Student: The target is a DUF3168 domain-containing protein: MTFDEIRIAIESRMVAWDGVPVAYDGAPNGPSVDTAIANQEPWVRLTIQHGDSFVAGLGSEPCVRRPGLIMCQVFTKDNQGSRQAYQIADSLAAHLQFWRTGHLETLASSVQRVGPSEGNYQLNVTTPFRVG

The starting design is a 94-residue minibinder: SDDEREMVEIVLEFVRGALRKARKKVGYDKDQLMYLFESMLEVLSLRQVERILERVIEIREELKEKGLLTKAVKELAEAQIEALKKRIEELEQQ

Predicted complex (target, then binder):
Amino acid sequence: MTFDEIRIAIESRMVAWDGVPVAYDGAPNGPSVDTAIANQEPWVRLTIQHGDSFVAGLGSEPCVRRPGLIMCQVFTKDNQGSRQAYQIADSLAAHLQFWRTGHLETLASSVQRVGPSEGNYQLNVTTPFRVG
Amino acid sequence: SDDEREMVEIVLEFVRGALRKARKKVGYDKDQLMYLFESMLEVLSLRQVERILERVIEIREELKEKGLLTKAVKELAEAQIEALKKRIEELEQQ
């Protein structure tokens, strides 16, 4: 899979998620995302972080692995506790972890607390992937 | 090839997910979804785009038969079909 095909696979999987409005990296947002941001309603930003490729096999034909992360930044209203953000994180993890399509597979999701930022409460949900 | 068929099925997963968002009207942004869809078509061969067009037409007729072709679903499906036809014309000129 090319890097662009990895983008297509991950974006297609994310569109299938029945959650809150999603902002896609480099794409226009639209009214649902813009409204969520303006009203401090829950929303998510999807980004893809590629790691360094490496050789995973020995012998005459090397196998190349392409690791990376599906990064979901979860935003909820600040000063209302963290319950809603963790519920969204659980929903994302259930949808994104241990998923396989073609040559791409994902591993267990993790959560990193960012906390209050610019009027929002933020969690990061990261889901590692490997291609190859 | 199997890789070509896998990419077709990946894009059809997008199509089905986008149409479901249009039906539910939750987190639905037509222009956003069309931007993403059109960016996916840029990666595909003529043969793959033609295959997707056939499948999207079938999906639209299936939804119509099931009474699930709401105004929003119809508008999005028609926009997807038009984008596919436009991409076919572009690829045929190359």

Where do they meet?

Tutor: The binder's first two helices cover a target helix carrying I8, S12 and V15. Binder helix 2 and the loop before it also reach target Y24 and the stretch from A27 to S32. All structures and binding outcomes here are computed, not measured.

Student: If the starting design, our first parent sequence, acquires F14G, which way does binding move?

Tutor: Upward, the prediction says. In helix 1, binder F14 rests against target S12 and V15, which glycine only grazes. Binder M40 gains contact with target E11 and S12, although binder I10, K24 and Q32 lose contacts. Removing the bulky ring may let the helices settle differently against the target. F14G joins the parent sequence.

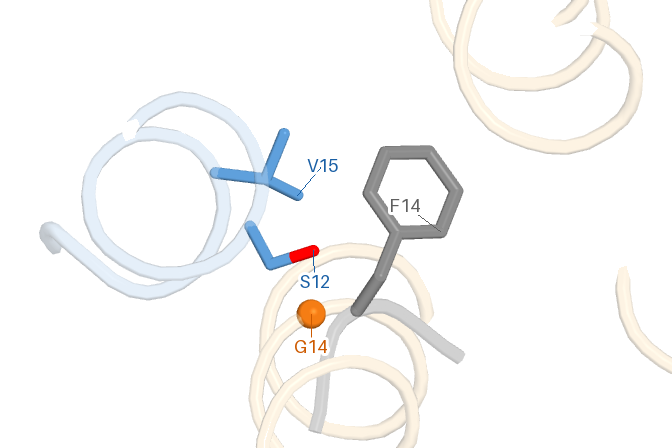
F14G beside target S12 and V15, with the old side chain gray, the new residue orange and target residues blue. Throughout, dashed lines are the polar contacts of just the one model drawn; a bond that most other predictions lack is treated as absent in the text.

Student: Is the variant with A18R, Y35Q, L36W and V43I a stronger binder?

Tutor: No, it is predicted to be far weaker, with no reliable placement on the target. In the parent sequence, helix 2 sets Y35 against target A27 and P28, L36 against Y24, and V43 against D4 and I8, while binder A18 skims V15. Larger side chains may crowd this face, but no single mutation can be blamed.

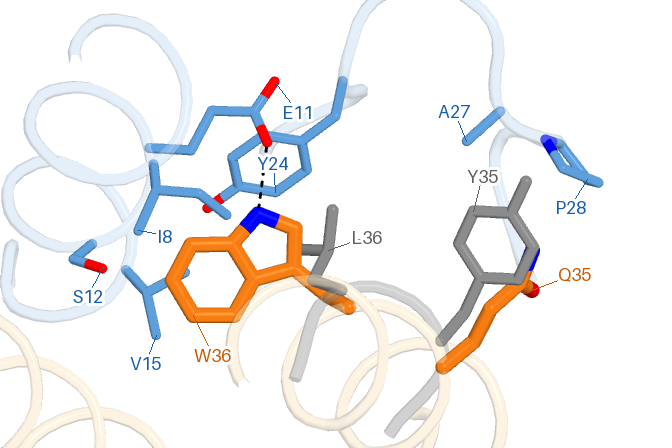
L36W and Y35Q near target Y24, A27 and P28.

Student: If V11E, A18G, D29N and Y35L were made, would binding suffer?

Tutor: Yes, predicted binding suffers badly, and no dependable complex emerges. Binder V11 lies near target I8 and S12, and binder D29 hydrogen-bonds to target S32. Burying a charge or disturbing those bonds could be costly, as could trimming the other side chains.

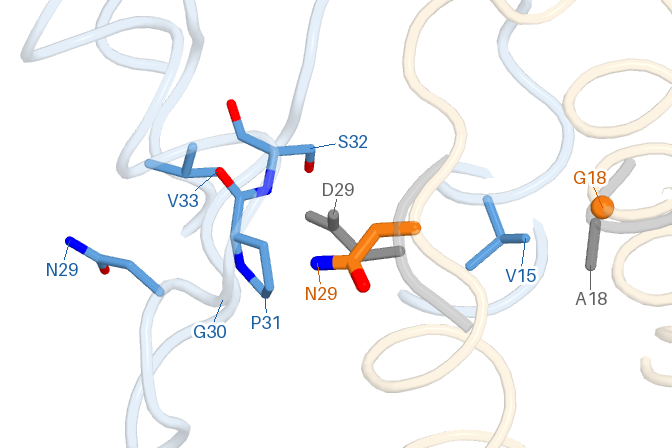
D29N and A18G near target V15, G30, P31 and S32.

Student: Is the binder improved by D29M alone?

Tutor: It appears not; modelled binding worsens sharply. This loop aspartate nestles against target G30, P31 and S32, hydrogen-bonding to the backbone and side chain of S32. Methionine touches target G30, S32 and V33 but loses those bonds, suggesting that packing cannot replace a polar anchor here.

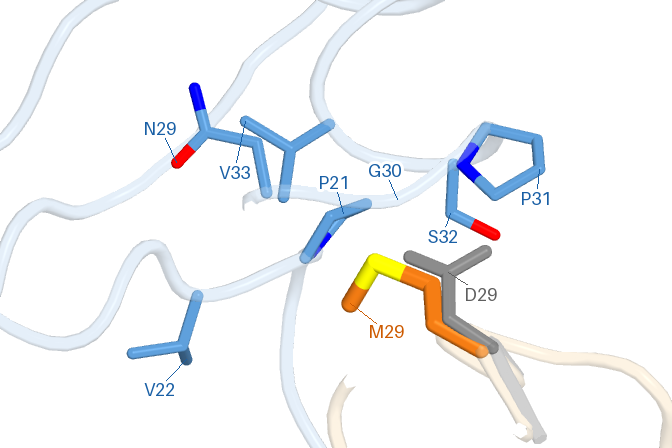
D29M beside target G30, P31, S32 and V33.

Student: Do E13Y, L33Y, S39R and K74R together do anything to binding?

Tutor: Yes, they are predicted to strengthen it. Binder Y13 trades a salt bridge with target R13 for a hydrogen bond and packing, as suits a ring bearing a hydroxyl, and still touches A16. Binder Y33 keeps the contact with target V15, R39 keeps only its backbone hydrogen bond to target R7, and position 74 in helix 4 has no lasting contact. Binder I10 also regains target I8. E13Y is a plausible contributor, but the trial doesn't isolate it. All four enter the parent sequence.

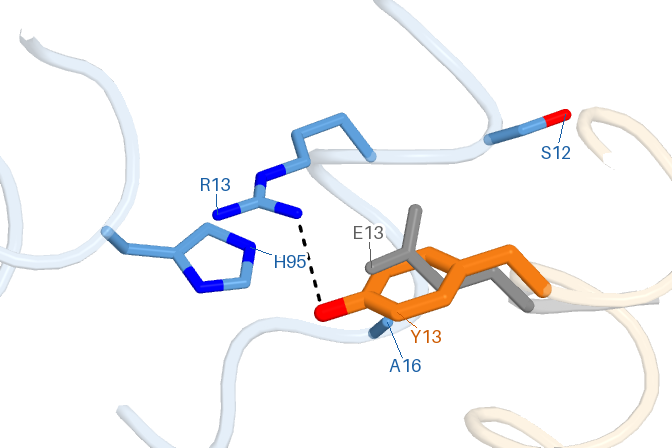
E13Y beside target R13 and A16.

Student: Would V43T disrupt binding?

Tutor: No, computed binding looks undisturbed. Threonine is shaped much like valine, preserving the helix 2 contact with target D4 and I8. It adds a hydrogen bond to D4 without evident benefit, so the parent sequence keeps valine.

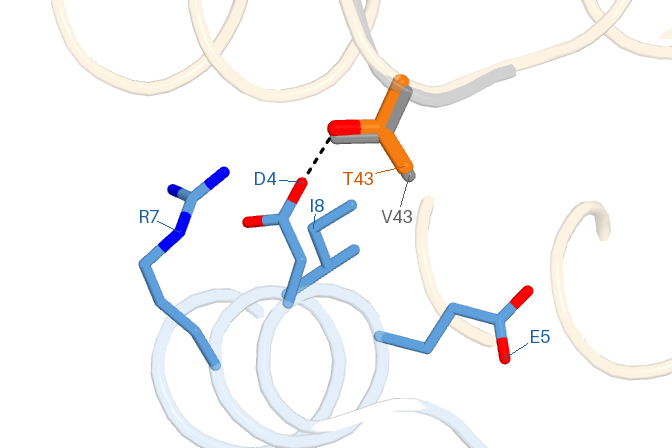
V43T beside target D4 and I8.

Student: Suppose the parent sequence acquires L36N. Where does binding go?

Tutor: Steeply downward, by prediction. Asparagine still touches target Y24, but a polar amide is probably a poorer partner for that ring than leucine. Binder D29 also loses its packing on target S32 and its bond to that side chain, although binder Q32 gains a bond to the backbone of target N29.

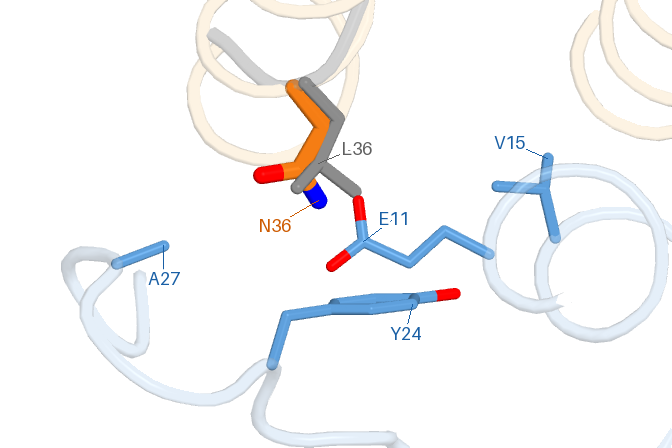
L36N near target V15 and Y24.

Student: Is the M40R variant a stronger binder?

Tutor: No, it is expected to be much weaker. From helix 2, methionine lies against target I8, E11 and S12, whereas the arginine variant has no convincing bound arrangement. Despite the nearby glutamate, this spot seems to need an uncharged, hydrophobic side chain.

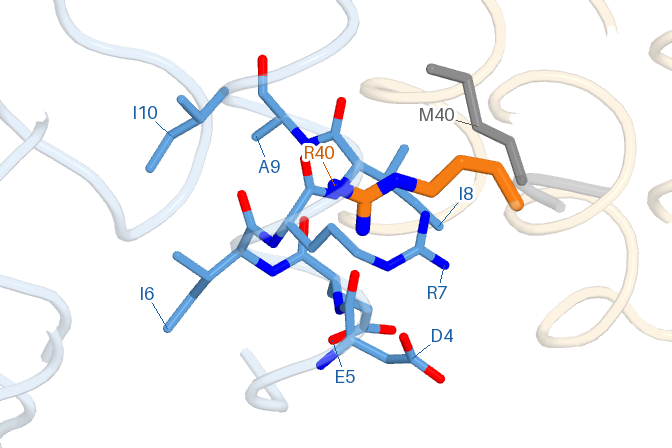
M40R laid onto the parent sequence's pose, near target R7 and I8.

Student: Would binding suffer with D3S?

Tutor: No, it is predicted to hold steady. Binder D3, at the start of helix 1, hydrogen-bonds to target H103, while serine makes no persistent contact. That peripheral bond looks dispensable, but without a gain, D3 stays.

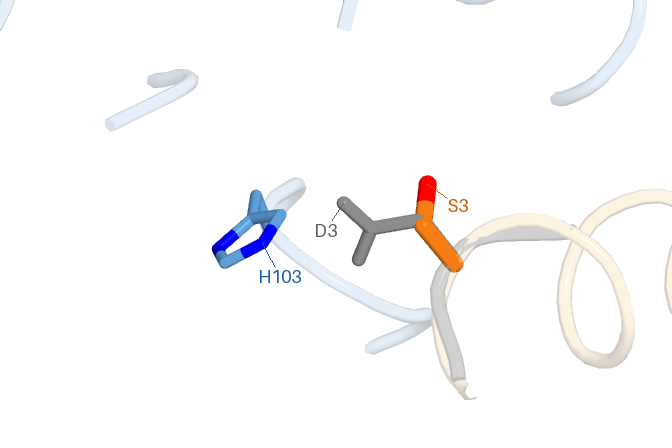
D3S near target H103.

Student: Is the binder improved by I10H, V26H, Y35I and L36F?

Tutor: Apparently not; computed binding is far worse, and the binder's placement becomes uncertain. Binder I10 normally meets target I8, A9 and T101, and loop residue V26 brushes target G19. The side chains facing target Y24, A27 and P28 change too, so the cause is unresolved.

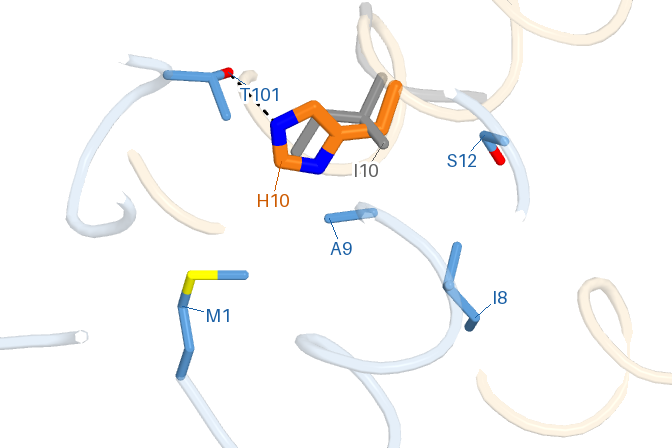
I10H near target I8, A9 and T101.

Student: Does V11K affect binding at all?

Tutor: Yes, it greatly weakens predicted binding, leaving no trustworthy pose. Binder V11, in helix 1, only grazes target I8 and S12, but there may be little room there for a long, charged side chain.

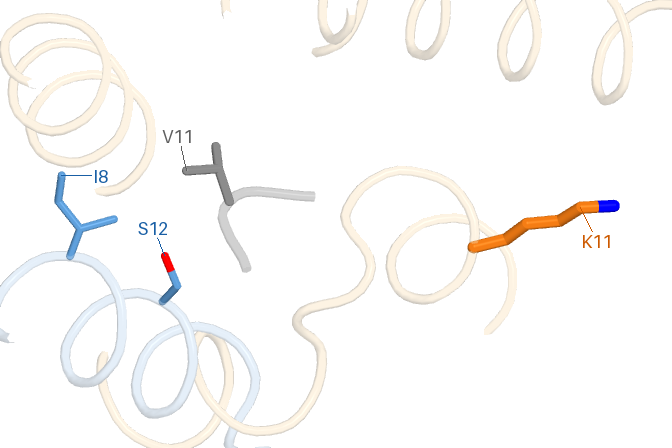
V11K laid onto the parent sequence's pose, beside target I8 and S12.

Student: Would E6L, G17V, A18L and V43S disrupt binding?

Tutor: Yes, modelled binding weakens. Binder L6 still touches target G102 but cannot make glutamate's hydrogen bond to its backbone. Binder S43 bonds to target D4 but gives up valine's packing on D4 and I8. Binder V17 and L18 now press on target A16 and V15, respectively, apparently without compensating. Contacts shift elsewhere too, and the effects cannot be separated.

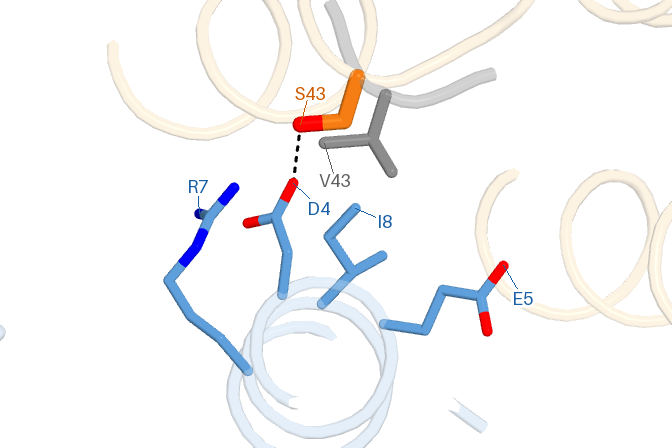
V43S beside target D4 and I8.

Student: In which direction would V11H move binding?

Tutor: Far downward, according to the prediction. Histidine skims only target I8, and helix 2 loses contacts: binder R39 with target R7, M40 with S12, and V43 with D4. Together with the lysine trial, this suggests that a larger, polar residue here unseats the neighboring helix.

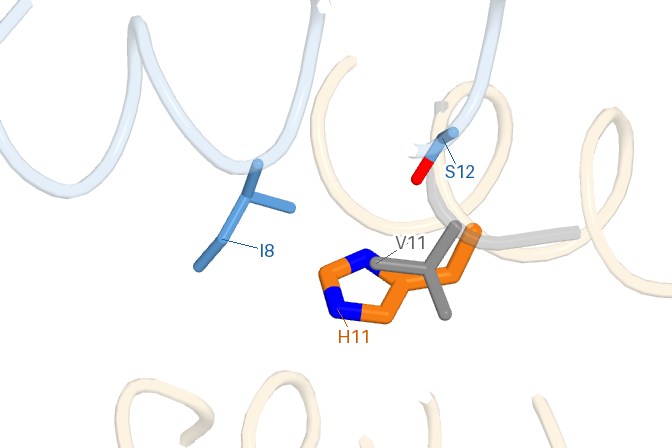
V11H beside target I8 and S12.

Student: Does Y28N make a stronger binder?

Tutor: No, it is predicted to bind about as well. The loop tyrosine hardly reaches target S32, whereas asparagine contacts target P21 and V22 and hydrogen-bonds to the V22 backbone. The contacts don't explain why this brings no gain. Y28 stays.

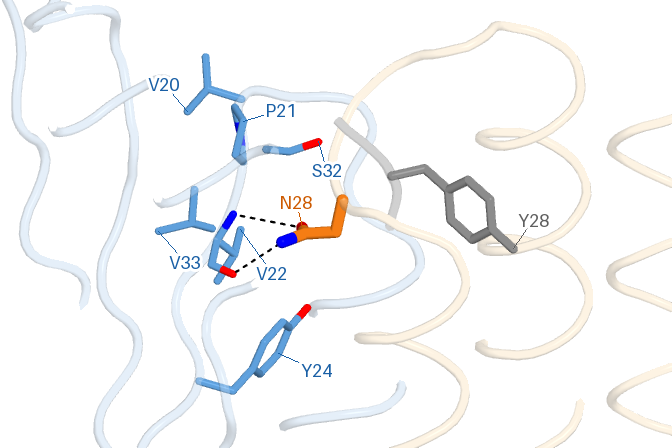
Y28N near target P21, V22 and S32.

Student: If I10Q were made, would binding suffer?

Tutor: No, it is expected to hold. Glutamine loses target I8, keeps A9 and T101, reaches W99 and hydrogen-bonds to T101. The exchange seems even, and the parent sequence retains isoleucine.

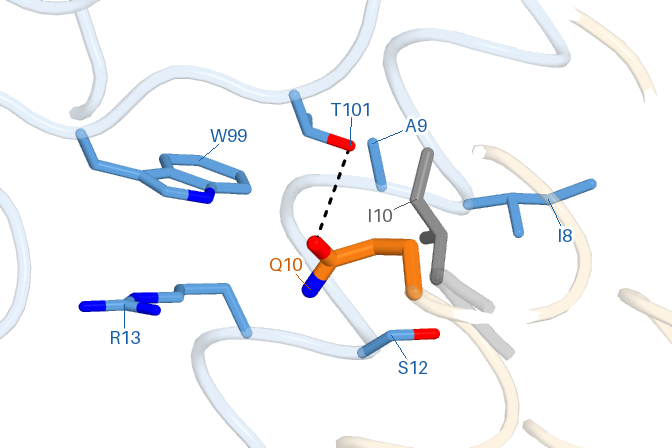
I10Q near target I8, A9, W99 and T101.

Student: Is the binder improved by M7L, D29I, Q32N and V43A?

Tutor: It appears not; predicted binding worsens. Binder L7 preserves contact with target E5 and I8, but I29 lets go of target G30 through S32. The shorter binder N32 still touches target Y24 but loses the bond to the V22 backbone, and A43 scarcely reaches target D4 and I8. Any of these losses could contribute.

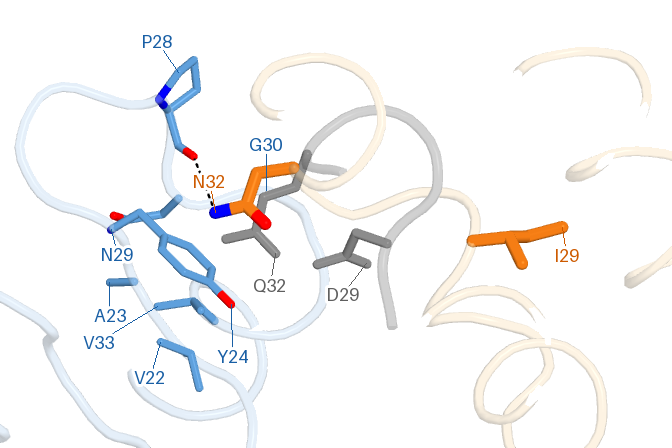
Q32N and D29I near target V22, Y24 and G30.

Student: Which design is best overall?

Tutor: The predictions favor the one carrying F14G, E13Y, L33Y, S39R and K74R: SDDEREMVEIVLYGVRGALRKARKKVGYDKDQYMYLFERMLEVLSLRQVERILERVIEIREELKEKGLLTKAVRELAEAQIEALKKRIEELEQQ

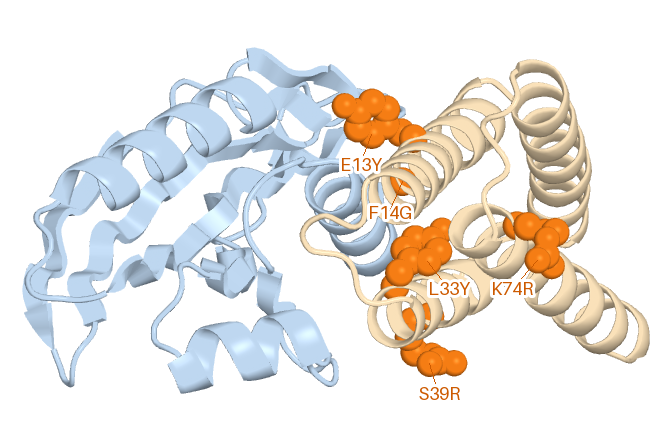
The final complex, with the target pale blue, the binder pale orange and side chains that differ from the start as orange spheres.

Student: So what does this target want from a binder?

Tutor: The predictions favor a hydrophobic face on helix 2, with L36 against target Y24 and M40 against target I8, E11 and S12, plus a loop aspartate at 29 bonding to target S32. On helix 1, they favor compact residues near target S12: valine at 11, and glycine over phenylalanine at 14. Binder Y13, Y33, R39 and R74 are supported only as a group, and the case for keeping Q32 and Y35 also rests on combined mutations.

There is latitude for serine at binder position 3, glutamine at 10, asparagine at 28 or threonine at 43, though an added hydrogen bond need not raise predicted affinity. The predictions argue against larger polar or charged residues at 11, a polar amide at 36, arginine at 40, and giving up the hydrogen bonds at 29.